Designing a minibinder against a VapC family toxin

The target is a type II toxin-antitoxin system VapC family toxin from Cytophagales.

Target sequence: MTLMRLWMISRTICKCMKYLLDMHVLLWLLEDDTLIPVETLINLKKPVNRLSVSIVSIWEIGIKQSLGKLSLTRSIQDIINELPNLSIALMPILPTHIIELTKLPFHHHDPFDRLLIAQSLSEGLTVVSKDAYFPLYSISVKWK

Starting binder sequence: NKSKEEYLSKEEIKRRFKDAFKEWLKENPNPSQSDLFKFYMSFLNSVKDDIDDDDLDSTLGDLIILMFTLYYQ

Predicted starting complex, target first:
Amino acid sequence: MTLMRLWMISRTICKCMKYLLDMHVLLWLLEDDTLIPVETLINLKKPVNRLSVSIVSIWEIGIKQSLGKLSLTRSIQDIINELPNLSIALMPILPTHIIELTKLPFHHHDPFDRLLIAQSLSEGLTVVSKDAYFPLYSISVKWK
Amino acid sequence: NKSKEEYLSKEEIKRRFKDAFKEWLKENPNPSQSDLFKFYMSFLNSVKDDIDDDDLDSTLGDLIILMFTLYYQ
Repeated sequence: MTLMRLWMISRTICKCMKYLLDMHVLLWLLEDDTLIPVETLINLKKPVNRLSVSIVSIWEIGIKQSLGKLSLTRSIQDIINELPNLSIALMPILPTHIIELTKLPFHHHDPFDRLLIAQSLSEGLTVVSKDAYFPLYSISVKWK
Repeated sequence: NKSKEEYLSKEEIKRRFKDAFKEWLKENPNPSQSDLFKFYMSFLNSVKDDIDDDDLDSTLGDLIILMFTLYYQ
């Protein structure tokens, strides 16, 4: 890493970042944030940075709870009610997100992931996710 | 105790969803995204025992995409 790259990275870190959290990162923030890399967690907790979660991720939680594939101590309503306390905005699905989804290449077939990718492209967001498939798309991903 | 032959295919589930959603929209014009979720969960509860676990996550995600595609047409 050159001194110029370190300087450029430092200047970028001072910018306001707009993050889109996937379902797992949201749940980790609510239940056990030690599962999030320290550098990523520090960035998520900076007051200048803006956090969003998609309604798609809320639906994914509800669906998986209904099917017995996800066990949480909180209800969906409790998760939604906690979002303001964490300064997390809840993002709806918009027509522009659906249009972007129709243009998305098929690097994988997970529909929840593909909707998040479409939303990140449409809204200019950085996705926060451990998932190895997100970097295959032309999007900004934070996981470190 | 279901055999594999008794599970609905992804295509059949999508077709049933599309038909039910179009009928539901006639009775529920201009639904909120909360209303859409309630419809989705009601449909899911009606078919969840008929979905092969191997297809489950992909089918459920495909239904979300199908619903919003139809809703915004």

All structures and outcomes here come from computational prediction, and none has been confirmed by experiment.

What happens with L36D, which puts aspartate in place of a binder leucine resting against the target's Trp59? The design scores far below the parent, and the model no longer settles on a reliable binding arrangement. A short, charged side chain is probably costly to bury beside a tryptophan ring. The starting design remains the parent.

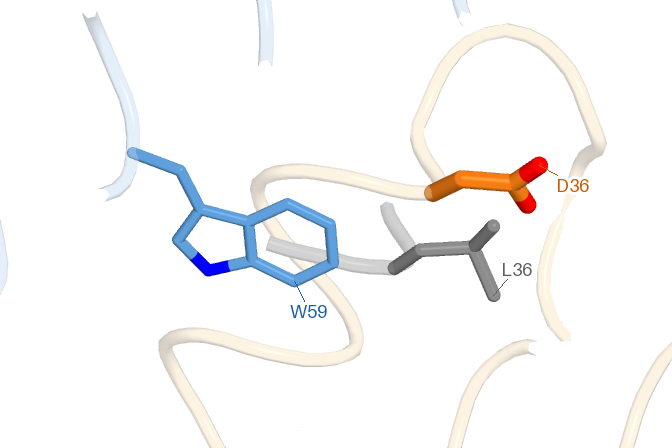
L36D beside target Trp59, with the old side chain in gray, the new one in orange and target residues in blue. These views use one predicted model apiece and draw its polar contacts as dashes; the text follows the consensus of the predictions, so the two can differ.

How do Q33K, L44Y and F68M fare together? The binder's Gln33 touches target Pro92 and hydrogen bonds to the backbone of target Ile93, Leu44 meets target Ile63, and Phe68 lies against target Trp59, Ile93 and Ile98. The modelled interaction gets much weaker. Lys33 lacks the hydrogen bond, Tyr44 shifts to target Leu67, and Met68 keeps only Ile93. The losses at 33 and 68 are plausible causes, though this step cannot separate them.

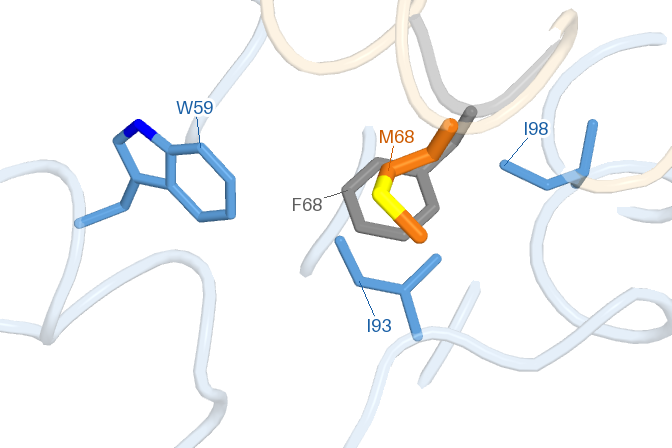
F68M with target Trp59, Ile93 and Ile98.

Does F37L matter, given that the binder's Phe37 leans on target Trp59? The design ranks level with the parent, which stays. Leucine still reaches Trp59, suggesting that a nonpolar side chain without a ring can serve here.

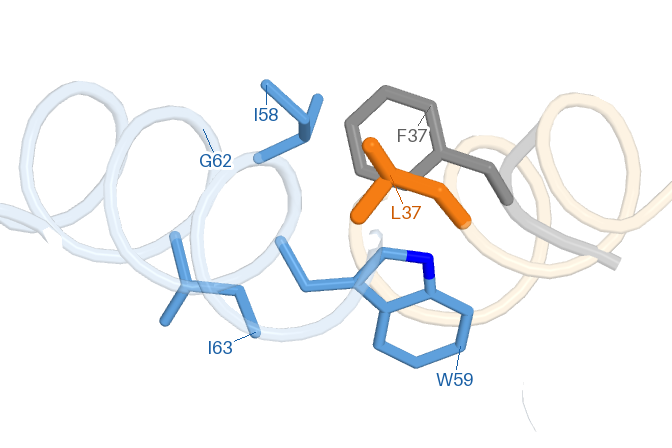
F37L with target Ile58, Trp59, Gly62 and Ile63.

What about L25M, at a position in the binder's first helix with no lasting target contact? The score is essentially unchanged, and the mutation is not kept. Methionine also stays clear of the target.

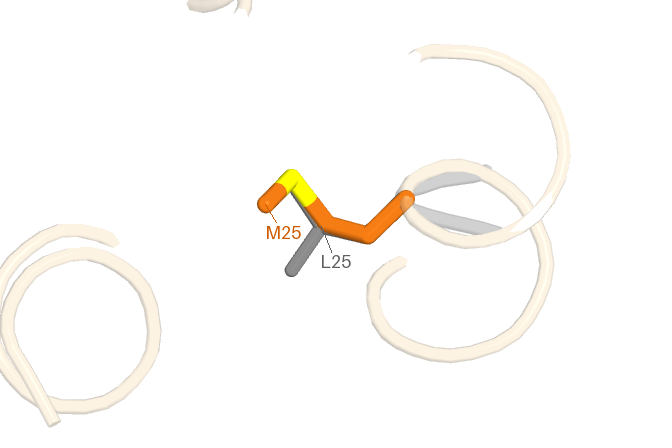
L25M, with no target residue near enough to draw.

What does S46E do, adding a charge at a second-helix serine that makes no regular target contact? Predicted binding is about the same, so the parent stands. The glutamate finds no steady partner on the target either.

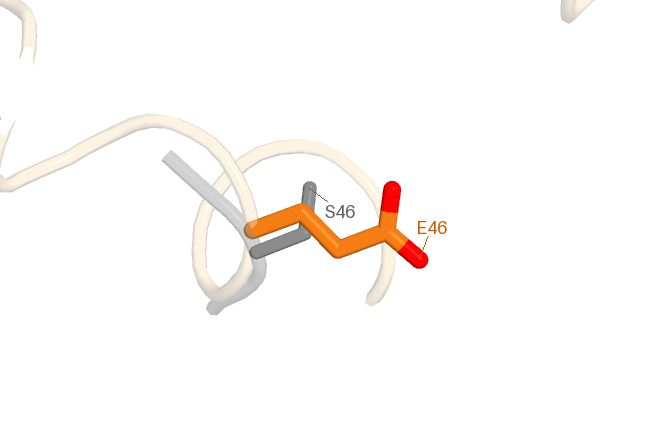
S46E, with no target residue close enough to show.

How does the binder respond to S58T, at a third-helix serine that has no stable target contact? It scores above the parent, and S58T is carried forward. Thr58 now touches target Pro111, and the binder's Leu60 picks up target Leu67 and Phe112, while some second-helix contacts rearrange. Threonine's extra methyl group probably gives the proline ring a small nonpolar surface to rest against.

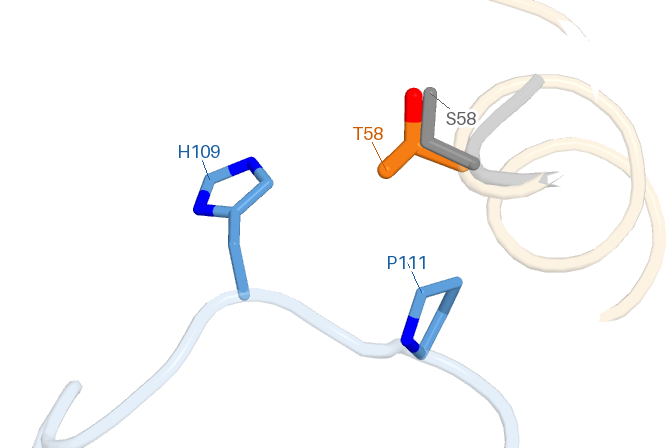
S58T with target His109 and Pro111.

What follows from D62L, where the binder's aspartate only grazes target Pro111? The design is predicted to bind worse and is set aside. Leu62 makes no consistent target contact, so its added hydrophobic surface has no partner. The scattered contact changes elsewhere do not clearly explain the drop.

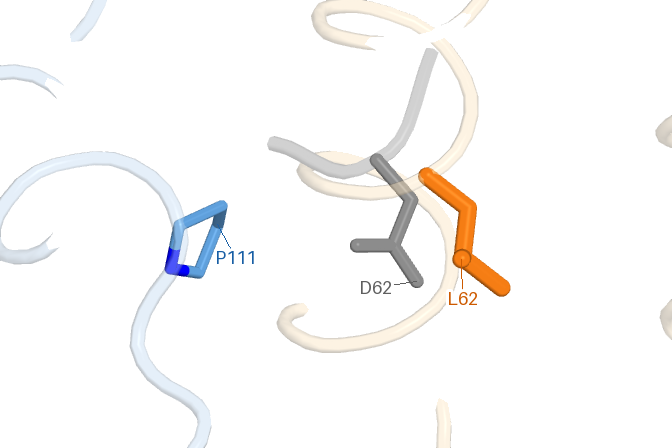
D62L near target Pro111.

What if D57W, M67V and Y72V come together? In the binder, Asp57 brushes target Lys64, Pro111 and Phe112, and Met67 touches target Trp59. Tyr72 hydrogen bonds to the target's Ile93 backbone and lies along its Leu94 and Pro95. The trio badly underperforms in silico. Trp57 gains contacts, including a hydrogen bond to target Asp110, and Val67 still meets Trp59, but Val72 retains only Pro95. Losing the tyrosine's reach and hydroxyl may outweigh the gains, although no mutation is tested alone.

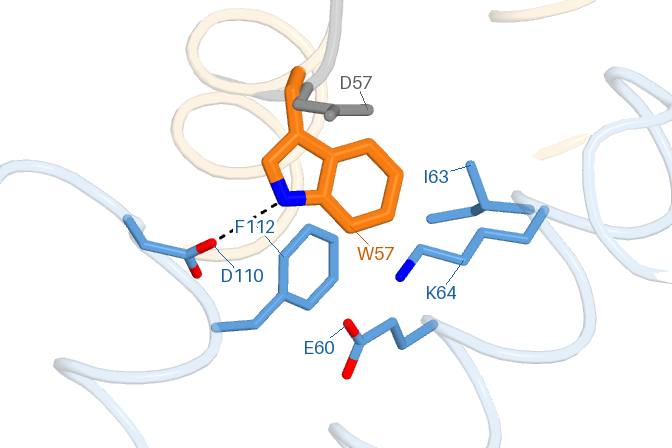
D57W with target Glu60, Ile63, Lys64, Asp110 and Phe112.

Where do Y40R, L44I and F68Y leave the design? The binder's Tyr40 touches target Ile63, Leu44 now touches target Leu67, and Phe68 spans target Trp59, Ile93 and Ile98. It ranks far lower than the parent. Arg40 reaches Trp59 and Ile63, Ile44 only skims Ile63, and Tyr68 loses Ile98. The binder's Gln33 also gives up its hydrogen bond. Bringing a charge and a hydroxyl into this largely nonpolar patch may be the problem.

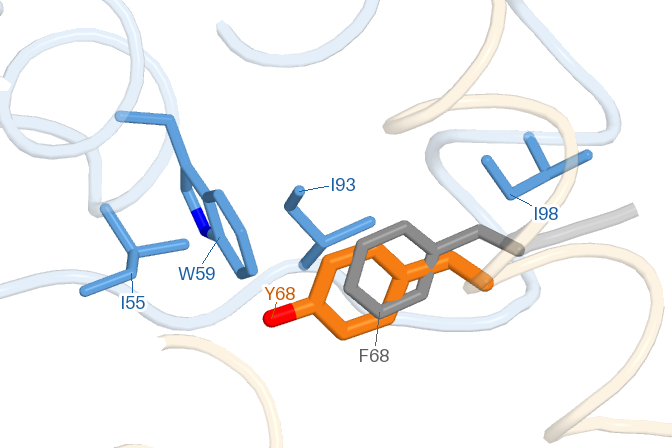
F68Y with target Ile55, Trp59, Ile93 and Ile98.

How does the set F37M, L56I and F68L compare? The binder's Phe37 contacts target Trp59 and Ile63, Leu56 contacts target Leu67 and Lys69, and Phe68 sits against target Trp59, Ile93 and Ile98. The modelled interaction weakens. Met37 loses Ile63, Ile56 loses Lys69, and Leu68 no longer reaches Trp59. All remain hydrophobic, so shape and reach probably count as well as nonpolar character.

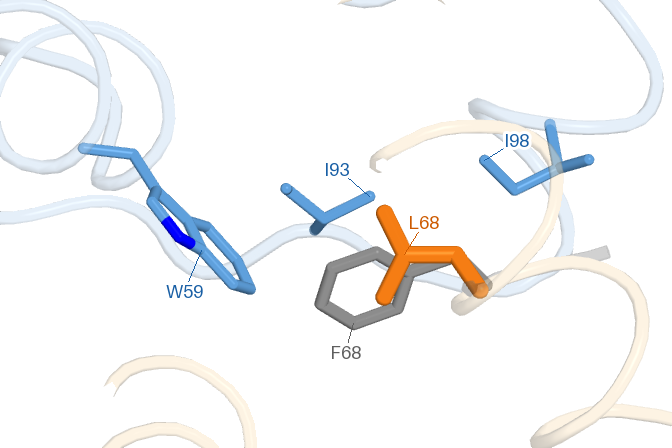
F68L with target Trp59, Ile93 and Ile98.

What comes of L36K, I65L and F68S? In the parent, Leu36 is at the edge of target Trp59, Ile65 touches target Leu101, Pro111 and Leu115, and Phe68 covers target Trp59, Ile93 and Ile98. This design scores below the parent. Lys36 lies against Trp59, but Leu65 keeps only Leu101 and Ser68 only Ile93. Thinner coverage of the target's nonpolar surface is a likely cause, though the share of each mutation is unknown.

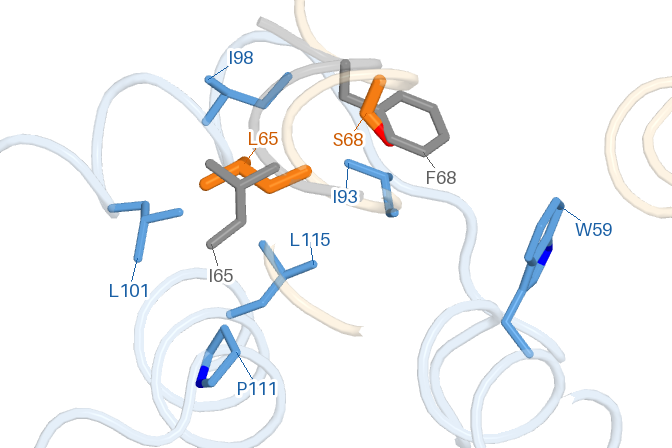
I65L and F68S with target Trp59, Ile93, Ile98, Leu101, Pro111 and Leu115.

What is the effect of Q33Y, replacing the binder glutamine that hydrogen bonds to the backbone of target Ile93? The design is predicted to bind better and becomes the parent. Tyr33 preserves that bond and adds contact with target Ile55 and Pro92. Tyrosine seems to suit the site because its hydroxyl can meet the backbone while its ring covers the nonpolar neighbors.

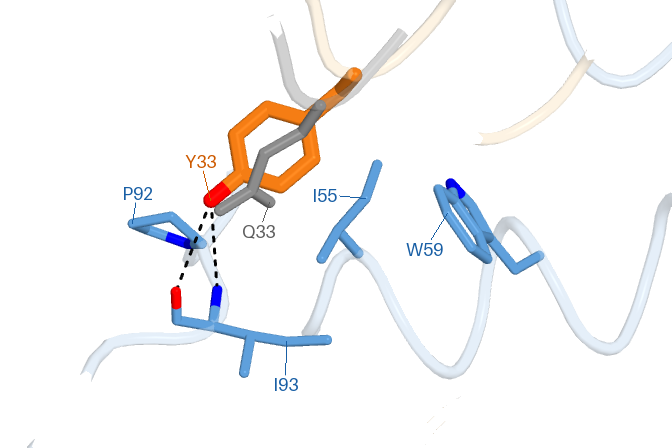
Q33Y with target Ile55, Trp59, Pro92 and Ile93.

How do Y33F, F37M and Y40F play out? The binder's Tyr33 holds the contacts just described, Phe37 touches target Trp59, Gly62, Ile63 and Ile76, and Tyr40 touches target Ile63. The score falls far below the parent's. Phe33 has no hydroxyl for the backbone bond and makes only glancing contacts, Met37 keeps just Trp59, and Phe40 touches Trp59 and Ile63. This fits a role for the Tyr33 hydroxyl, but the reduced contact at 37 could matter too.

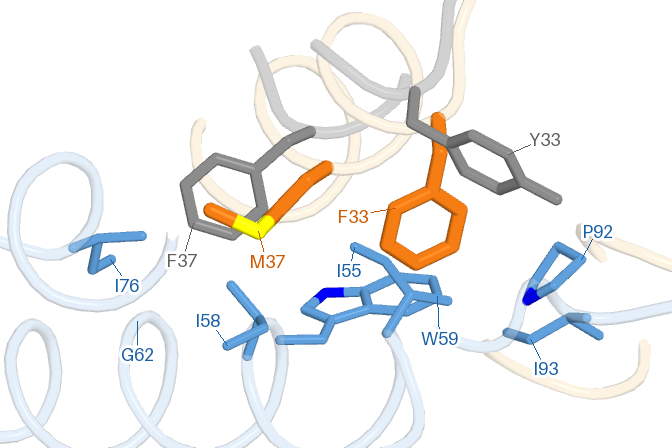
F37M and Y33F with target residues including Ile55, Trp59, Gly62, Ile76, Pro92 and Ile93.

What about R15K, I65V and Y72L? The binder's Arg15 has no steady contact, Ile65 meets target Leu101, Pro111 and Leu115, and Tyr72 lines the target's Ile93, Leu94 and Pro95 while bonding to the Ile93 backbone. The design ranks lower. Lys15 stays out of contact, Val65 loses Pro111, and Leu72 keeps the nonpolar contacts without the hydrogen bond. Either loss could account for the decline.

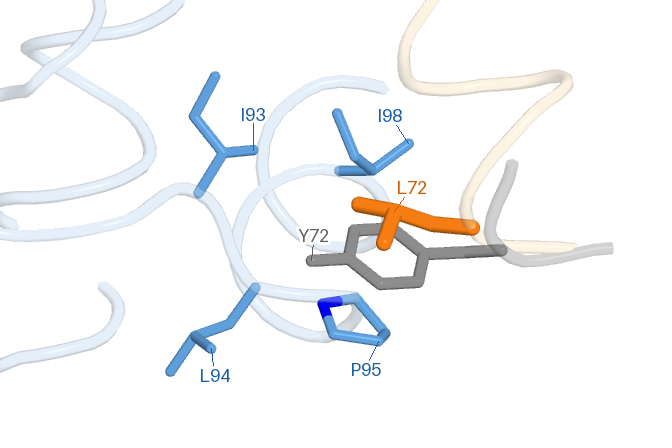
Y72L with target Ile93, Leu94, Pro95 and Ile98.

Does I64L make a difference, moving a methyl group in a binder side chain that touches target Trp59 and Phe112? It underperforms the parent in silico and is not kept. Leu64 meets the same target residues, so its own contacts do not explain the result. The binder's Phe37 loses target Ile63 and its Phe68 loses target Ile98, which may reflect a small shift in fit.

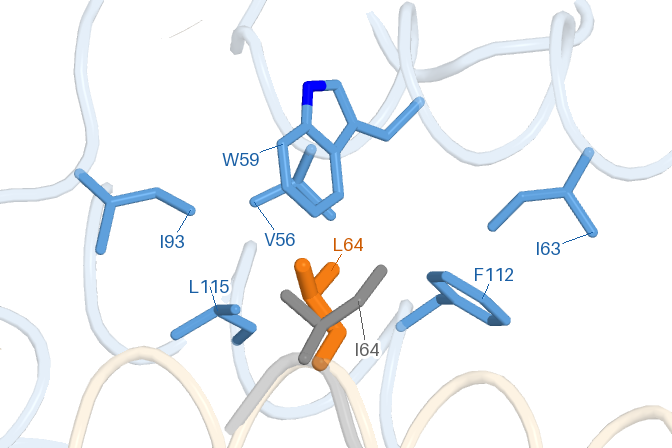
I64L with target Val56, Trp59, Ile63, Ile93, Phe112 and Leu115.

What happens when L36F, D57W and I64L are combined? The binder's Leu36 rests on target Trp59, Asp57 lightly touches target Pro111 and Phe112, and Ile64 meets target Trp59 and Phe112. The modelled interaction gets stronger, and all three mutations pass into the new parent. Phe36 and Leu64 keep their predecessors' partners, while Trp57 spreads over target Glu60, Ile63, Lys64 and Phe112 and hydrogen bonds to target Asp110. Since I64L alone scores lower, the gain probably comes from one or both new aromatic rings, or from the combination. D57W also appears in an earlier low-scoring step, so its contacts do not guarantee a gain.

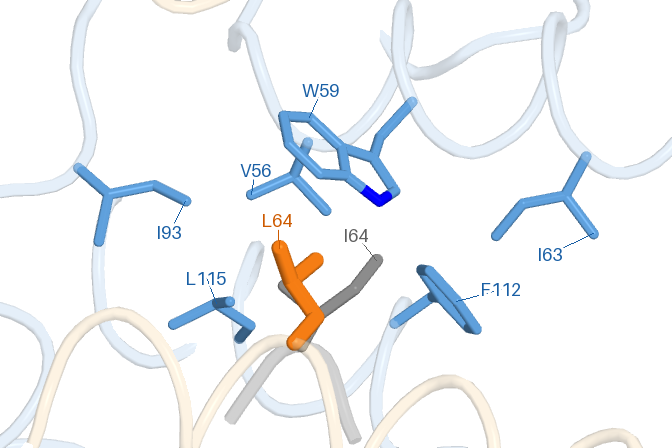
I64L in this combination, with target Val56, Trp59, Ile63, Ile93, Phe112 and Leu115.

How does the design take F36N, F37L and D62N? Both binder phenylalanines lie against target Trp59, Phe37 also covers target Gly62, and Asp62 just reaches target Pro111. It is predicted to bind much worse. Asn36 and Leu37 still touch Trp59, but the Gly62 contact goes, and Asn62 remains marginal. F37L alone is neutral in the starting design, so a small polar residue at 36, or the loss of both rings at once, is the likelier cause.

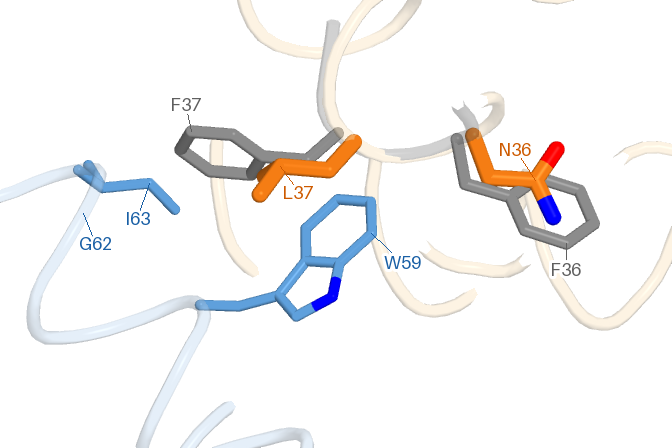
F37L and F36N with target Trp59, Gly62 and Ile63.

What do Y33M, F36T and Y40F bring? The binder's Tyr33 touches target Ile55 and Pro92 and bonds to the target's Ile93 backbone, Phe36 meets target Trp59, and Tyr40 meets target Trp59 and Ile63. The design ranks far lower. Met33 trades its site for Trp59, Thr36 makes no lasting contact, and Phe40 keeps only Ile63. Losing the backbone bond along with aromatic cover on Trp59 probably explains the fall.

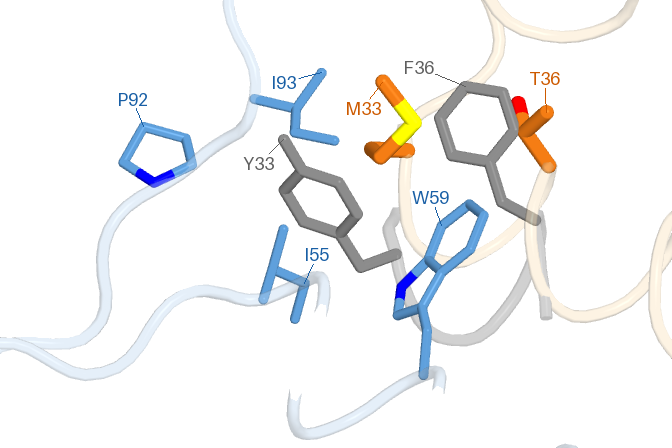
Y33M and F36T with target Ile55, Trp59, Pro92 and Ile93.

What does Y72W do, enlarging the binder ring that contacts target Ile93, Leu94, Pro95 and Ile98 and bonds to the Ile93 backbone? It scores below the parent. Trp72 touches only Pro95, the hydrogen bond disappears, and the binder's Thr58 loses target Pro111. As with valine and leucine here, the missing hydroxyl is a likely factor, and the bulkier ring may also fit less well.

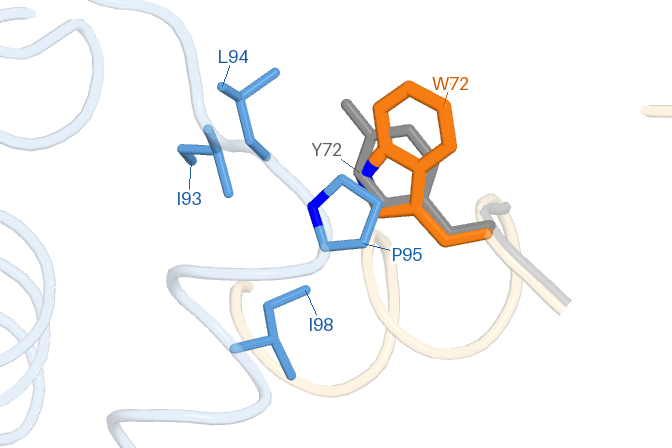
Y72W with target Ile93, Leu94, Pro95 and Ile98.

The best design overall carries Q33Y, L36F, D57W, S58T and I64L. It ranks far above the starting design, and its interface is predicted with confidence.

Final binder sequence: NKSKEEYLSKEEIKRRFKDAFKEWLKENPNPSYSDFFKFYMSFLNSVKDDIDDDDLWTTLGDLLILMFTLYYQ

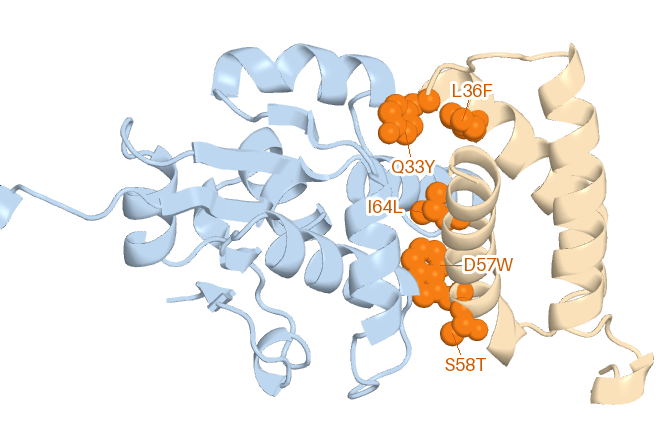
The final complex, with the target in pale blue, the binder in pale orange and side chains that differ from the start as orange spheres.

The predictions favor a binder that surrounds the target's Trp59 with large nonpolar side chains from its second and third helices, here Phe36, Phe37, Tyr40, Leu64, Met67 and Phe68. They also favor tyrosines at binder positions 33 and 72, each bonding to the target's Ile93 backbone while covering nearby nonpolar residues. Across the interface, binder Thr58 suits target Pro111 and binder Ile65 meets target Leu101. In the best combination, binder Trp57 joins Leu60 and Leu64 at target Phe112 and bonds to target Asp110.

The predictions argue against charged or small polar residues at binder position 36, leucine at 62, and giving up either backbone-bonding tyrosine. Every design that replaces Phe68 also ranks lower, though always with other mutations present. The mutations tried at binder positions 25 and 46, which make no steady target contact, offer no predicted gain.